A leucine on a helix of the target, glutaredoxin-related protein, offers its branched, nonpolar side chain to a site made of both helices and loops. Facing it is a helical minibinder of 89 residues.

Target sequence: MIKIYGMRTCPDCTFVDEQVVNDSRFEVIDIGEHVRNLKAFLKLRDNNPVFDDAKRHGYAGIPCFVLEDGRVTLSPEEVGLQSRDEKAPSCRLDGKGC

Starting binder: SAQEQREILELLDDMEELAAEVKRRVAGYSPVFEQFDRRRRQFLRDAAEIRRIARDEGNVPAAQRALRRLMREFAPMIMAGAEALQQAQ

The predicted pose of the binder on its target:
Amino acid sequence: MIKIYGMRTCPDCTFVDEQVVNDSRFEVIDIGEHVRNLKAFLKLRDNNPVFDDAKRHGYAGIPCFVLEDGRVTLSPEEVGLQSRDEKAPSCRLDGKGC
Amino acid sequence: SAQEQREILELLDDMEELAAEVKRRVAGYSPVFEQFDRRRRQFLRDAAEIRRIARDEGNVPAAQRALRRLMREFAPMIMAGAEALQQAQ
């Protein structure tokens, strides 16, 4: 089962979540719902270089996909999903977009 | 229920502990520390209000709704503090 880490206030995340409604291949994990989920995401974020660009630009790095083999990607296309096709801000850590 | 009330209080304790740990780690990096600590102090005020709702009023549904809102603000705050620590090193 592919895990999707995100938040309901993130437009990029809700766009992805809509694509996986009733899809048992995916499990949505809301990091804004419980601190346990946030801690799990922080471990991913601290240990995967895929987040380097997001950290450099002040973005949270969500939605985040963890494949069954443990590989981590921020690209919905790598798991057969579509990215939001707008120039709207992604989830920023400075309090905008999330 | 008394079980649900206990879970709310335990979650708030866990959140406060994480925020305190990030504060200790960013201490001494003045611009980041002040912004983080301002957000952390507001979080503490909001957490205290949720405790009153749950414990003193016994209104678990209202406390749960407020806690969900607080968690959504909490996650960006923690990530911003953790990222700033990495950049300060």

All structures and outcomes here come from computational prediction, and none has been confirmed by experiment. Each mutant is made from and compared with the parent sequence, meaning the best design up to that point.

## Position 18

Problem: What does L18Y, a change from leucine to tyrosine in the binder's first helix, do?

Solution: Predicted binding is about the same, and the parent sequence stands. Leu18 rests against target Lys39, while the larger tyrosine also reaches Val35 and Leu42. The ring fits, but its extra reach brings no evident benefit.

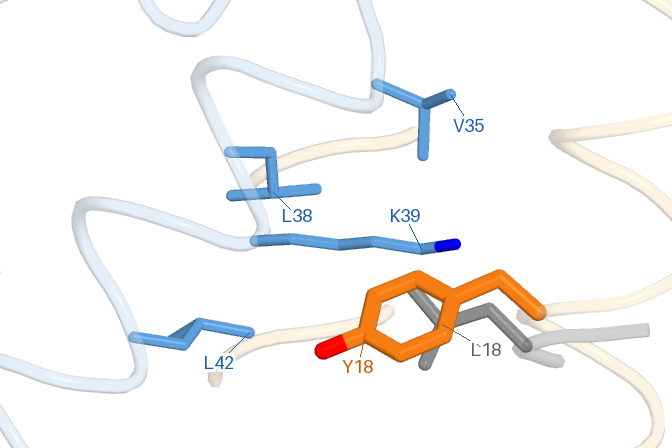
L18Y is shown with the old side chain in gray, the new one in orange, and target Val35, Leu38, Lys39 and Leu42 in blue. Each close-up shows one of several predicted models, with close polar atoms joined by dashes; only those that persist from model to model count as bonds in the text.

## Position 71

Problem: How does M71L, in the binder's third helix, compare?

Solution: The modelled interface holds level, so Met71 stays. Either side chain lies against target Gly32, and in the mutant binder Met79 also meets target Arg45. One nonpolar residue appears able to stand in for the other.

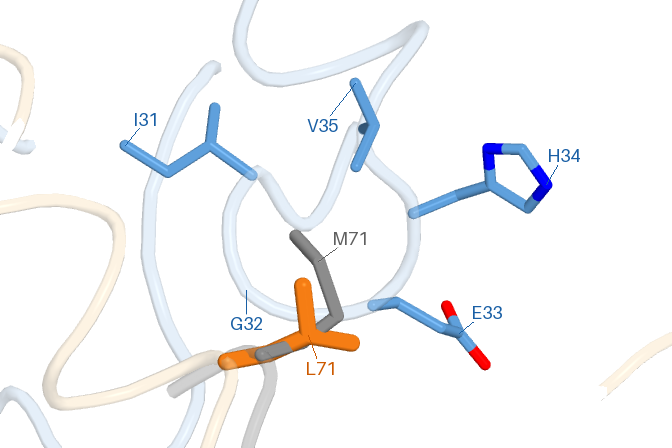
M71L is shown beside the target stretch from Ile31 to Val35.

## Position 14

Problem: What happens when D14W puts tryptophan in the binder's first helix?

Solution: Predicted binding is far weaker, and the substitution is dropped. Asp14 lies against target Val35, whereas the mutant cannot be placed reliably on the target. Added bulk or lost charge could be responsible.

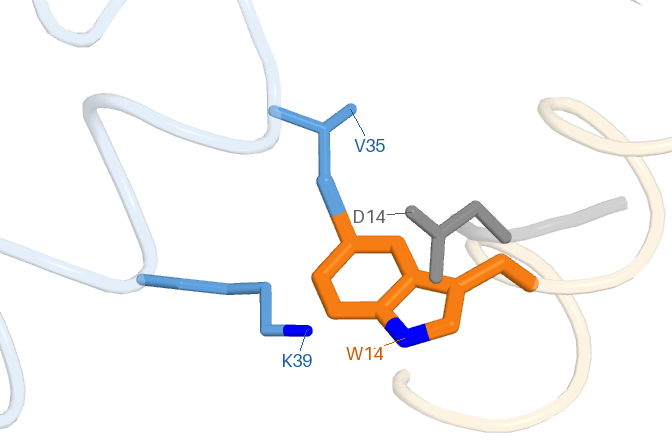
D14W is shown with target Val35 and Lys39.

## Positions 35, 72 and 76

Problem: What is the joint effect of Q35R/R72F/P76Q, spanning the binder's second and third helices?

Solution: Predicted binding is essentially unchanged, and none is carried forward. Binder position 35 has no lasting target contact either way. Phe72 keeps the arginine's contact with target Thr9 and adds Met7 and Cys98. Binder Pro76 only grazes target Met7 and Leu93, while its replacement hydrogen-bonds to the backbone of target Arg92. Individual gains and losses could be hidden in the combination.

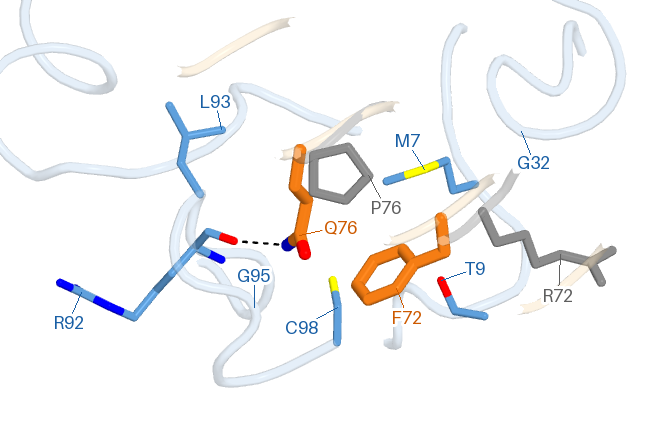
R72F and P76Q are shown among target residues including Met7, Thr9, Arg92 and Cys98.

## Position 79

Problem: How does the binder fare with M79W in its third helix?

Solution: The modelled interface deteriorates sharply, so Met79 stays. The methionine nestles among target Phe41, Leu42, Ala60 and Leu93, and with tryptophan no dependable arrangement emerges. A flexible chain probably fits this nonpolar hollow in a way that a broad, rigid ring cannot.

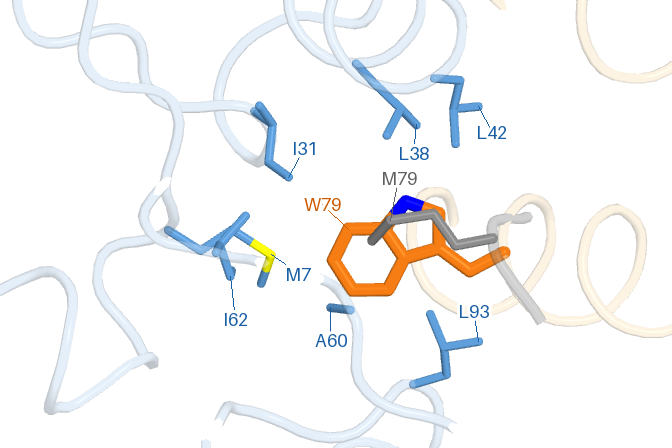
M79W is shown with target residues including Leu38, Leu42, Ala60 and Leu93.

## Position 86

Problem: What follows from Q86D, near the end of the binder's third helix?

Solution: Predicted binding is far stronger, and this mutant becomes the parent sequence. Gln86 hydrogen-bonds to target Lys55, whereas Asp86 lies against that lysine and forms a salt bridge with target Arg45. Binder Glu83 gives up both of those partners. Meanwhile binder Leu18 gains target Leu42, and binder Met71 and Met79 gain target Leu38. A short acid seems well matched to this basic patch and may help seat the nonpolar face too.

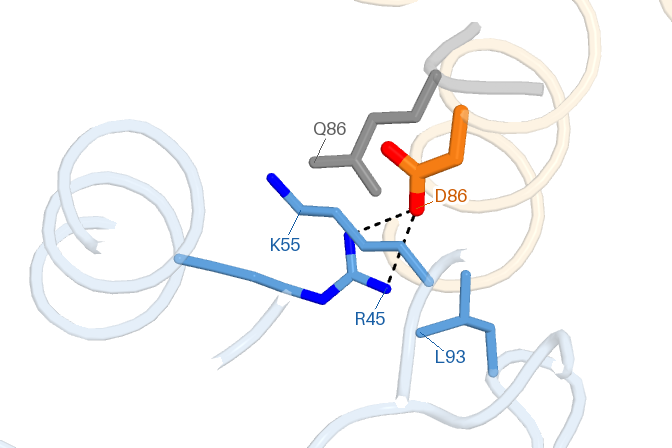
Q86D is shown with target Arg45, Lys55 and Leu93, the old binder overlaid on the new pose.

## Position 14 with isoleucine

Problem: What does D14I, a nonpolar replacement in the binder's first helix, bring?

Solution: It makes predicted binding much weaker and is discarded. In the current parent sequence, Asp14 forms a salt bridge with target Lys39, and with isoleucine the binder's placement becomes uncertain. Since tryptophan also fares badly, losing the acid is a plausible common cause.

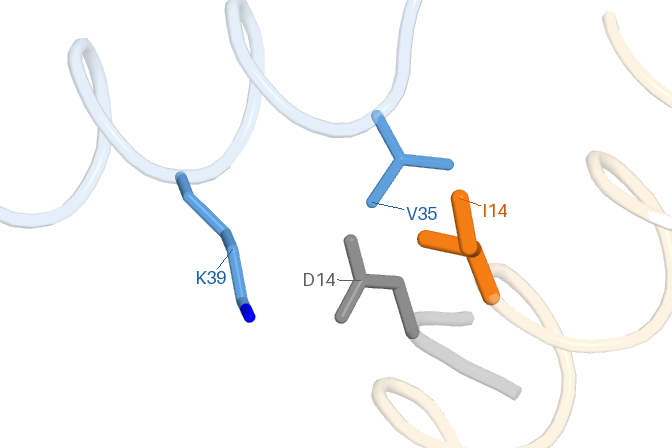
D14I is shown next to target Val35 and Lys39.

## Position 86 with lysine

Problem: How does D86K, a charge reversal in the binder's third helix, turn out?

Solution: The modelled interface deteriorates greatly, and Asp86 is retained. Lys86 hydrogen-bonds to the backbone of target Asp46, but forfeits the bridge to Arg45 and puts positive charge near target Lys55. Binder Glu83 returns to the basic pair, while Leu18 and Met79 lose their recently gained contacts. With aspartate ahead of both glutamine and lysine, negative charge likely matters here.

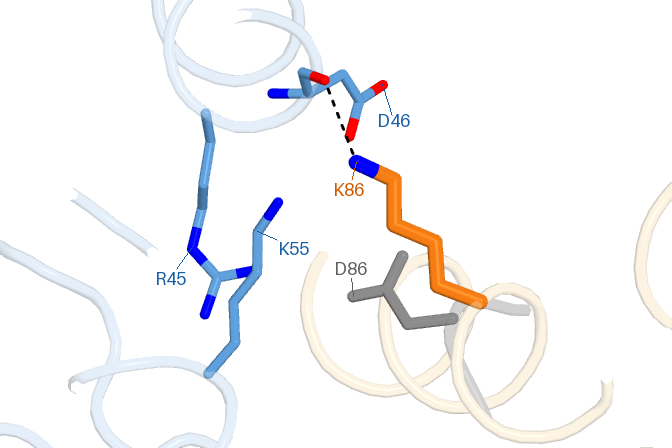
D86K is shown with target Arg45, Asp46 and Lys55, the old binder overlaid on the new pose.

## Position 78

Problem: What is the effect of I78A, which shortens a side chain in the binder's third helix?

Solution: Predicted binding is far weaker, so Ile78 stays. The isoleucine presses against target Leu38, and the alanine mutant finds no convincing way to dock. A lone methyl group is probably too small to cover that leucine.

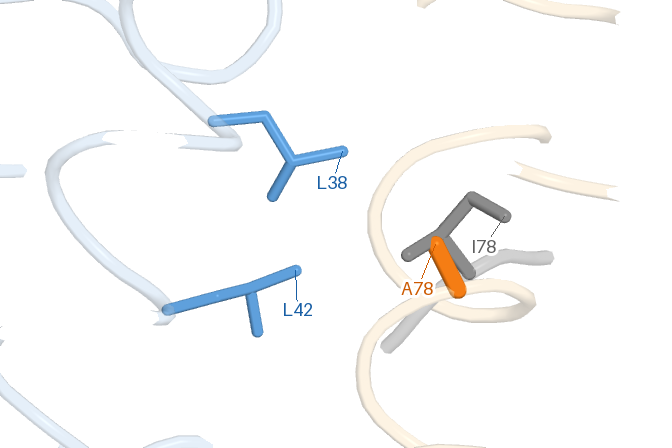
I78A is shown with target Leu38 and Leu42.

## Positions 79, 86 and 87

Problem: What comes of M79F/D86W/Q87Y, which sets aromatic rings along the binder's third helix?

Solution: The modelled interface deteriorates severely, and the set is dropped. In the parent sequence, Met79 contacts target Leu38, Phe41, Leu42 and Leu93, Asp86 pairs with target Arg45, and Gln87 hydrogen-bonds to the backbone of target Lys55. The mutant has no trustworthy placement. Crowding and the lost charge may both contribute, but no single substitution can be blamed.

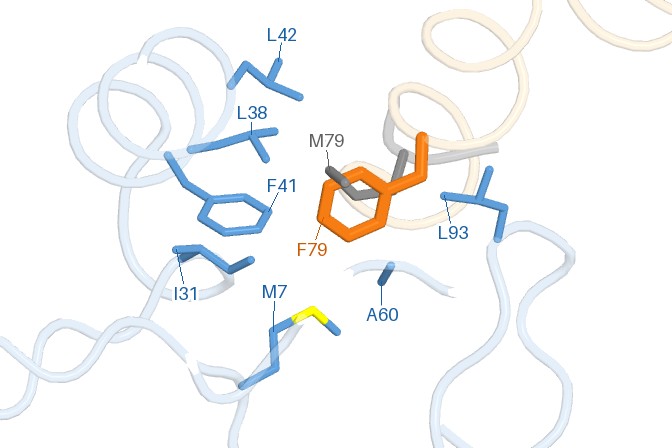
M79F is shown among target residues including Leu38, Phe41, Leu42 and Leu93.

## Position 71 with asparagine

Problem: How does M71N, a polar substitution in the binder's third helix, perform?

Solution: Predicted binding is weaker, and Met71 remains. The methionine now spans target Gly32, Glu33, His34, Val35 and Leu38. Asparagine contacts only Glu33, hydrogen-bonding to its backbone. Given the earlier tolerance of leucine, nonpolar coverage seems worth more here than this hydrogen bond.

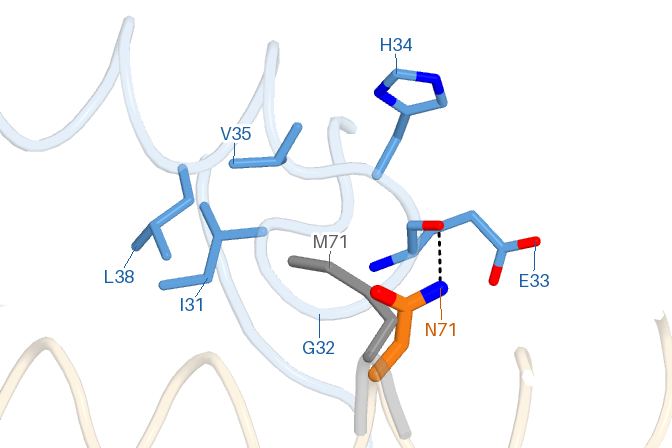
M71N is shown with target Ile31 through Val35 and Leu38.

## Positions 15, 79 and 87

Problem: What does M15L/M79K/Q87W do across the binder's first and third helices?

Solution: It leaves predicted binding much weaker, and none of it is kept. The parent sequence has Met15 on target Val35, Met79 in the nonpolar hollow and Gln87 at the backbone of target Lys55. The mutant's contacts are too uncertain to read. Burying a lysine would probably be costly, though its effect cannot be separated from the others.

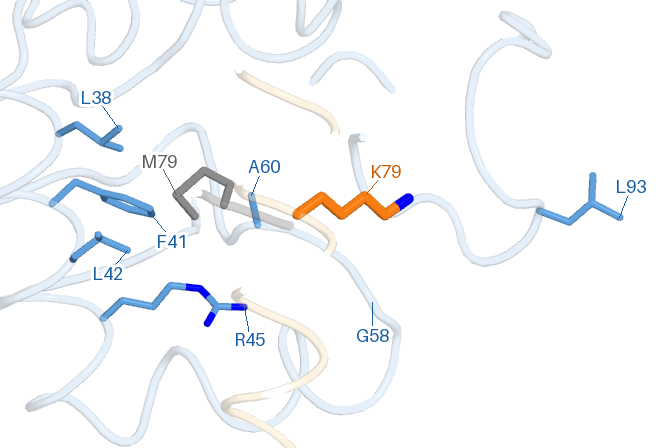
M79K is shown among target residues including Leu38, Phe41, Leu42 and Arg45.

## Position 87

Problem: What happens with Q87H alone, at the tip of the binder's third helix?

Solution: The modelled interface deteriorates, so Gln87 stays. Its hydrogen bond to the backbone of target Lys55 disappears, and histidine makes no consistent contact in return. Binder Glu83 also loses target Gly58. The ring may lack the reach and flexibility of glutamine.

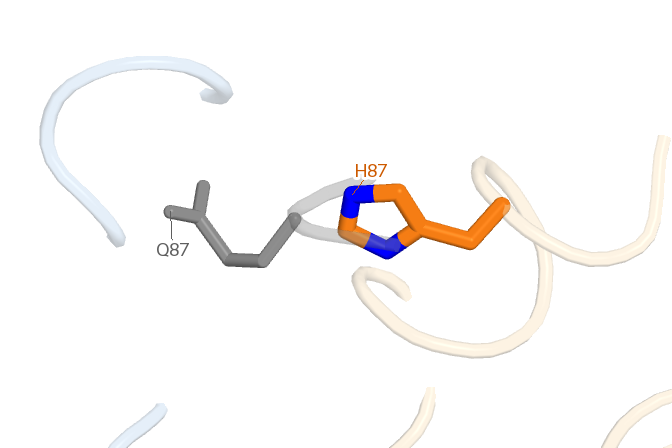
Q87H is shown with the old binder overlaid on the new pose and no target residue near enough to draw.

## Position 83

Problem: How much does E83A, which removes an acid from the binder's third helix, matter?

Solution: Predicted binding hardly changes, and the parent sequence stands. Glu83 touches target Gly58 and Leu93 and forms a salt bridge with Arg92, but also lies near the target's negatively charged Asp94. Alanine keeps only Leu93, while binder Arg72 gains target Glu33. Lost attraction and relieved repulsion may roughly cancel.

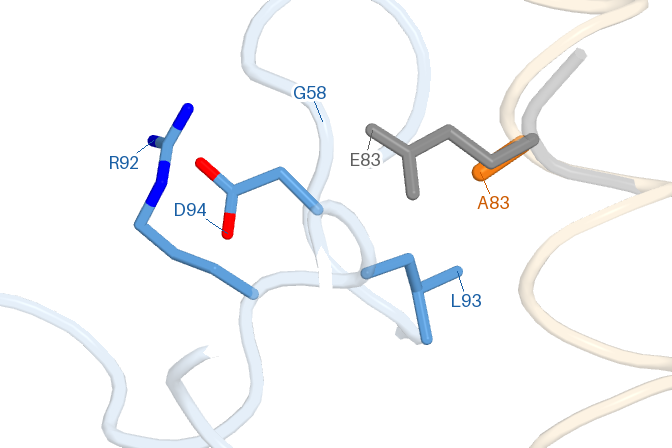
E83A is shown with target Gly58, Arg92, Leu93 and Asp94.

## Position 11

Problem: What results when L11S puts a small polar residue in the binder's first helix?

Solution: The modelled interface improves, making this mutant the parent sequence. Leu11 leans on target His34 and Val35, whereas Ser11 hydrogen-bonds to His34. Farther away, binder Glu83 leaves target Leu93 for Tyr59 and Ala60, hydrogen-bonding to the latter's backbone. A hydroxyl is a natural partner for histidine, although the distant shift may also contribute.

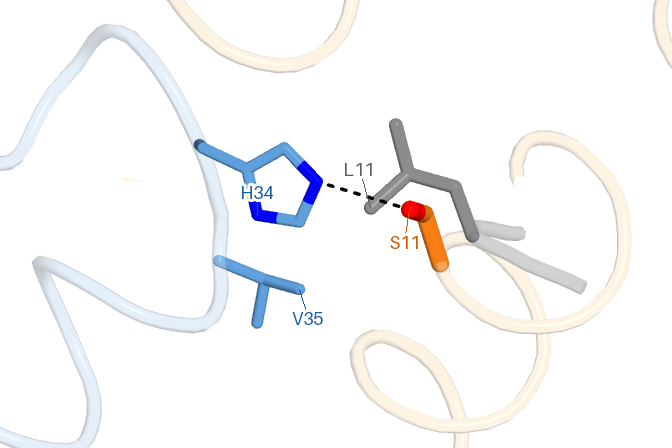
L11S is shown with target His34 and Val35.

## Positions 30, 35 and 83

Problem: How does S30P/Q35R/E83I, in the binder's second and third helices, compare?

Solution: Predicted binding is stronger, and all three enter the parent sequence. Binder positions 30 and 35 make no lasting target contact before or after. Ile83 loses the glutamate's hydrogen bond but keeps target Tyr59 and Ala60 and adds Gly58. Binder Arg25 also gains a salt bridge with target Asp46. A nonpolar side chain may suit this loop, but Ile83 is not tested alone and cannot take sole credit.

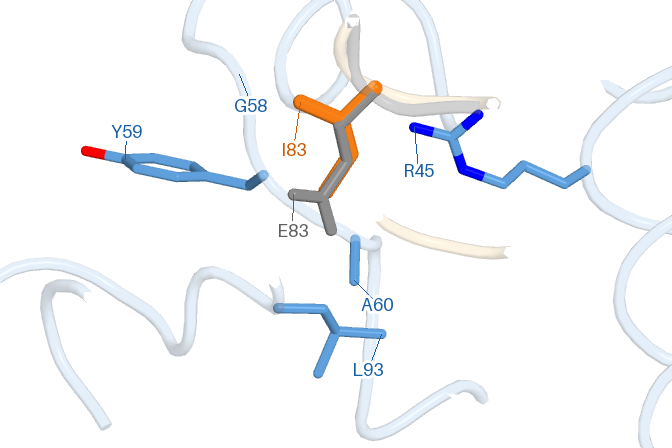
E83I is shown with target Arg45, Gly58, Tyr59, Ala60 and Leu93.

## Position 74

Problem: What follows when F74R trades a ring for a charge in the binder's third helix?

Solution: The modelled interface deteriorates by a wide margin, and Phe74 is kept. The phenylalanine rests on target Leu38, while arginine finds no stable partner on the target. Binder Met79 also loses touch with target Arg45. As with I78A, the result suggests that Leu38 needs substantial nonpolar neighbours.

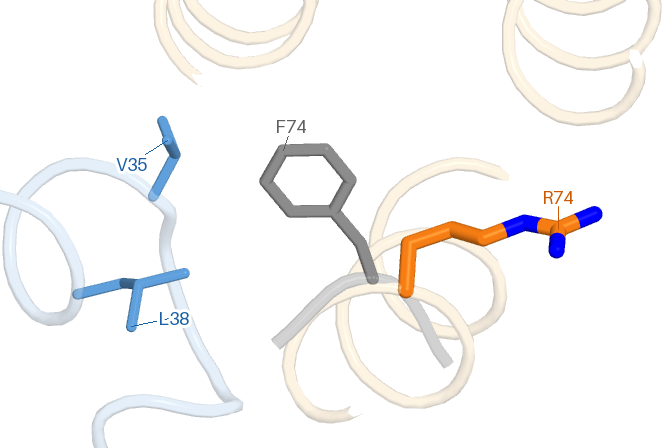
F74R is shown with target Val35 and Leu38.

## Position 82

Problem: What does A82M, which lengthens a side chain in the binder's third helix, change?

Solution: Predicted binding stays much the same, so Ala82 remains. Alanine just brushes target Arg45, and methionine only skims Leu42, Arg45 and Asp46. There appears to be room for the longer chain but little for it to grip.

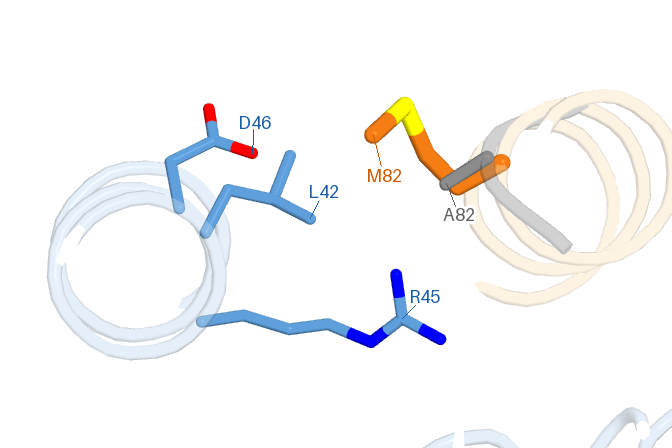
A82M is shown with target Leu42, Arg45 and Asp46.

## The resulting design

The best design overall carries L11S/S30P/Q35R/E83I/Q86D. Its predicted binding is far stronger than that of the starting binder, and its interface is modelled with confidence.

Final binder: SAQEQREILESLDDMEELAAEVKRRVAGYPPVFERFDRRRRQFLRDAAEIRRIARDEGNVPAAQRALRRLMREFAPMIMAGAIALDQAQ

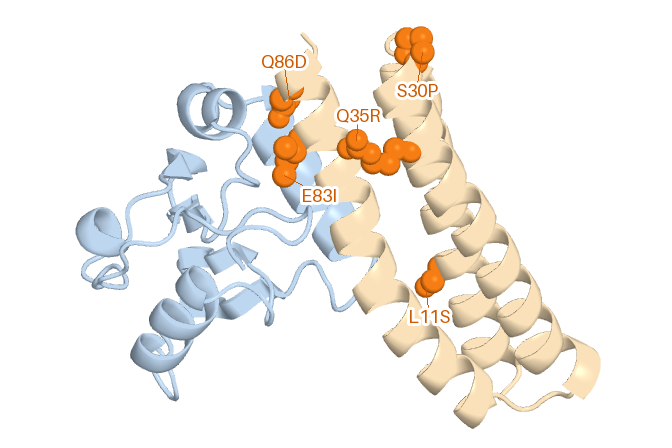
The whole final complex is shown with the target in pale blue, the binder in pale orange and the side chains that differ from the start as orange spheres.

## What this target wants

The predictions favor a nonpolar centre around target Val35, Leu38 and Leu42. Binder Phe74 and Ile78 cover Leu38, Met71 extends from it toward the neighbouring loop, and Met15 and Leu18 lie along the same target helix. A flexible methionine at binder position 79 suits the hollow by target Phe41, Leu42 and Ala60.

Around that centre, they favor well-matched polar groups. The clearest is binder Asp86 beside target Arg45 and Lys55, joined by Asp14 near target Val35 and Lys39, Ser11 at target His34, and Gln87 at the backbone of target Lys55 and Arg56. Binder Ile83 against the target loop from Gly58 to Ala60 is supported only as part of a combination.

In the binder, the predictions argue against positive charge at 74 or 86, alanine at 78, asparagine at 71, histidine at 87, large nonpolar residues at 14 and tryptophan at 79. Phenylalanine and lysine at 79 are also suspect, though seen only alongside other substitutions. Larger side chains at 18 and 82 reach more of the target without making predicted binding stronger.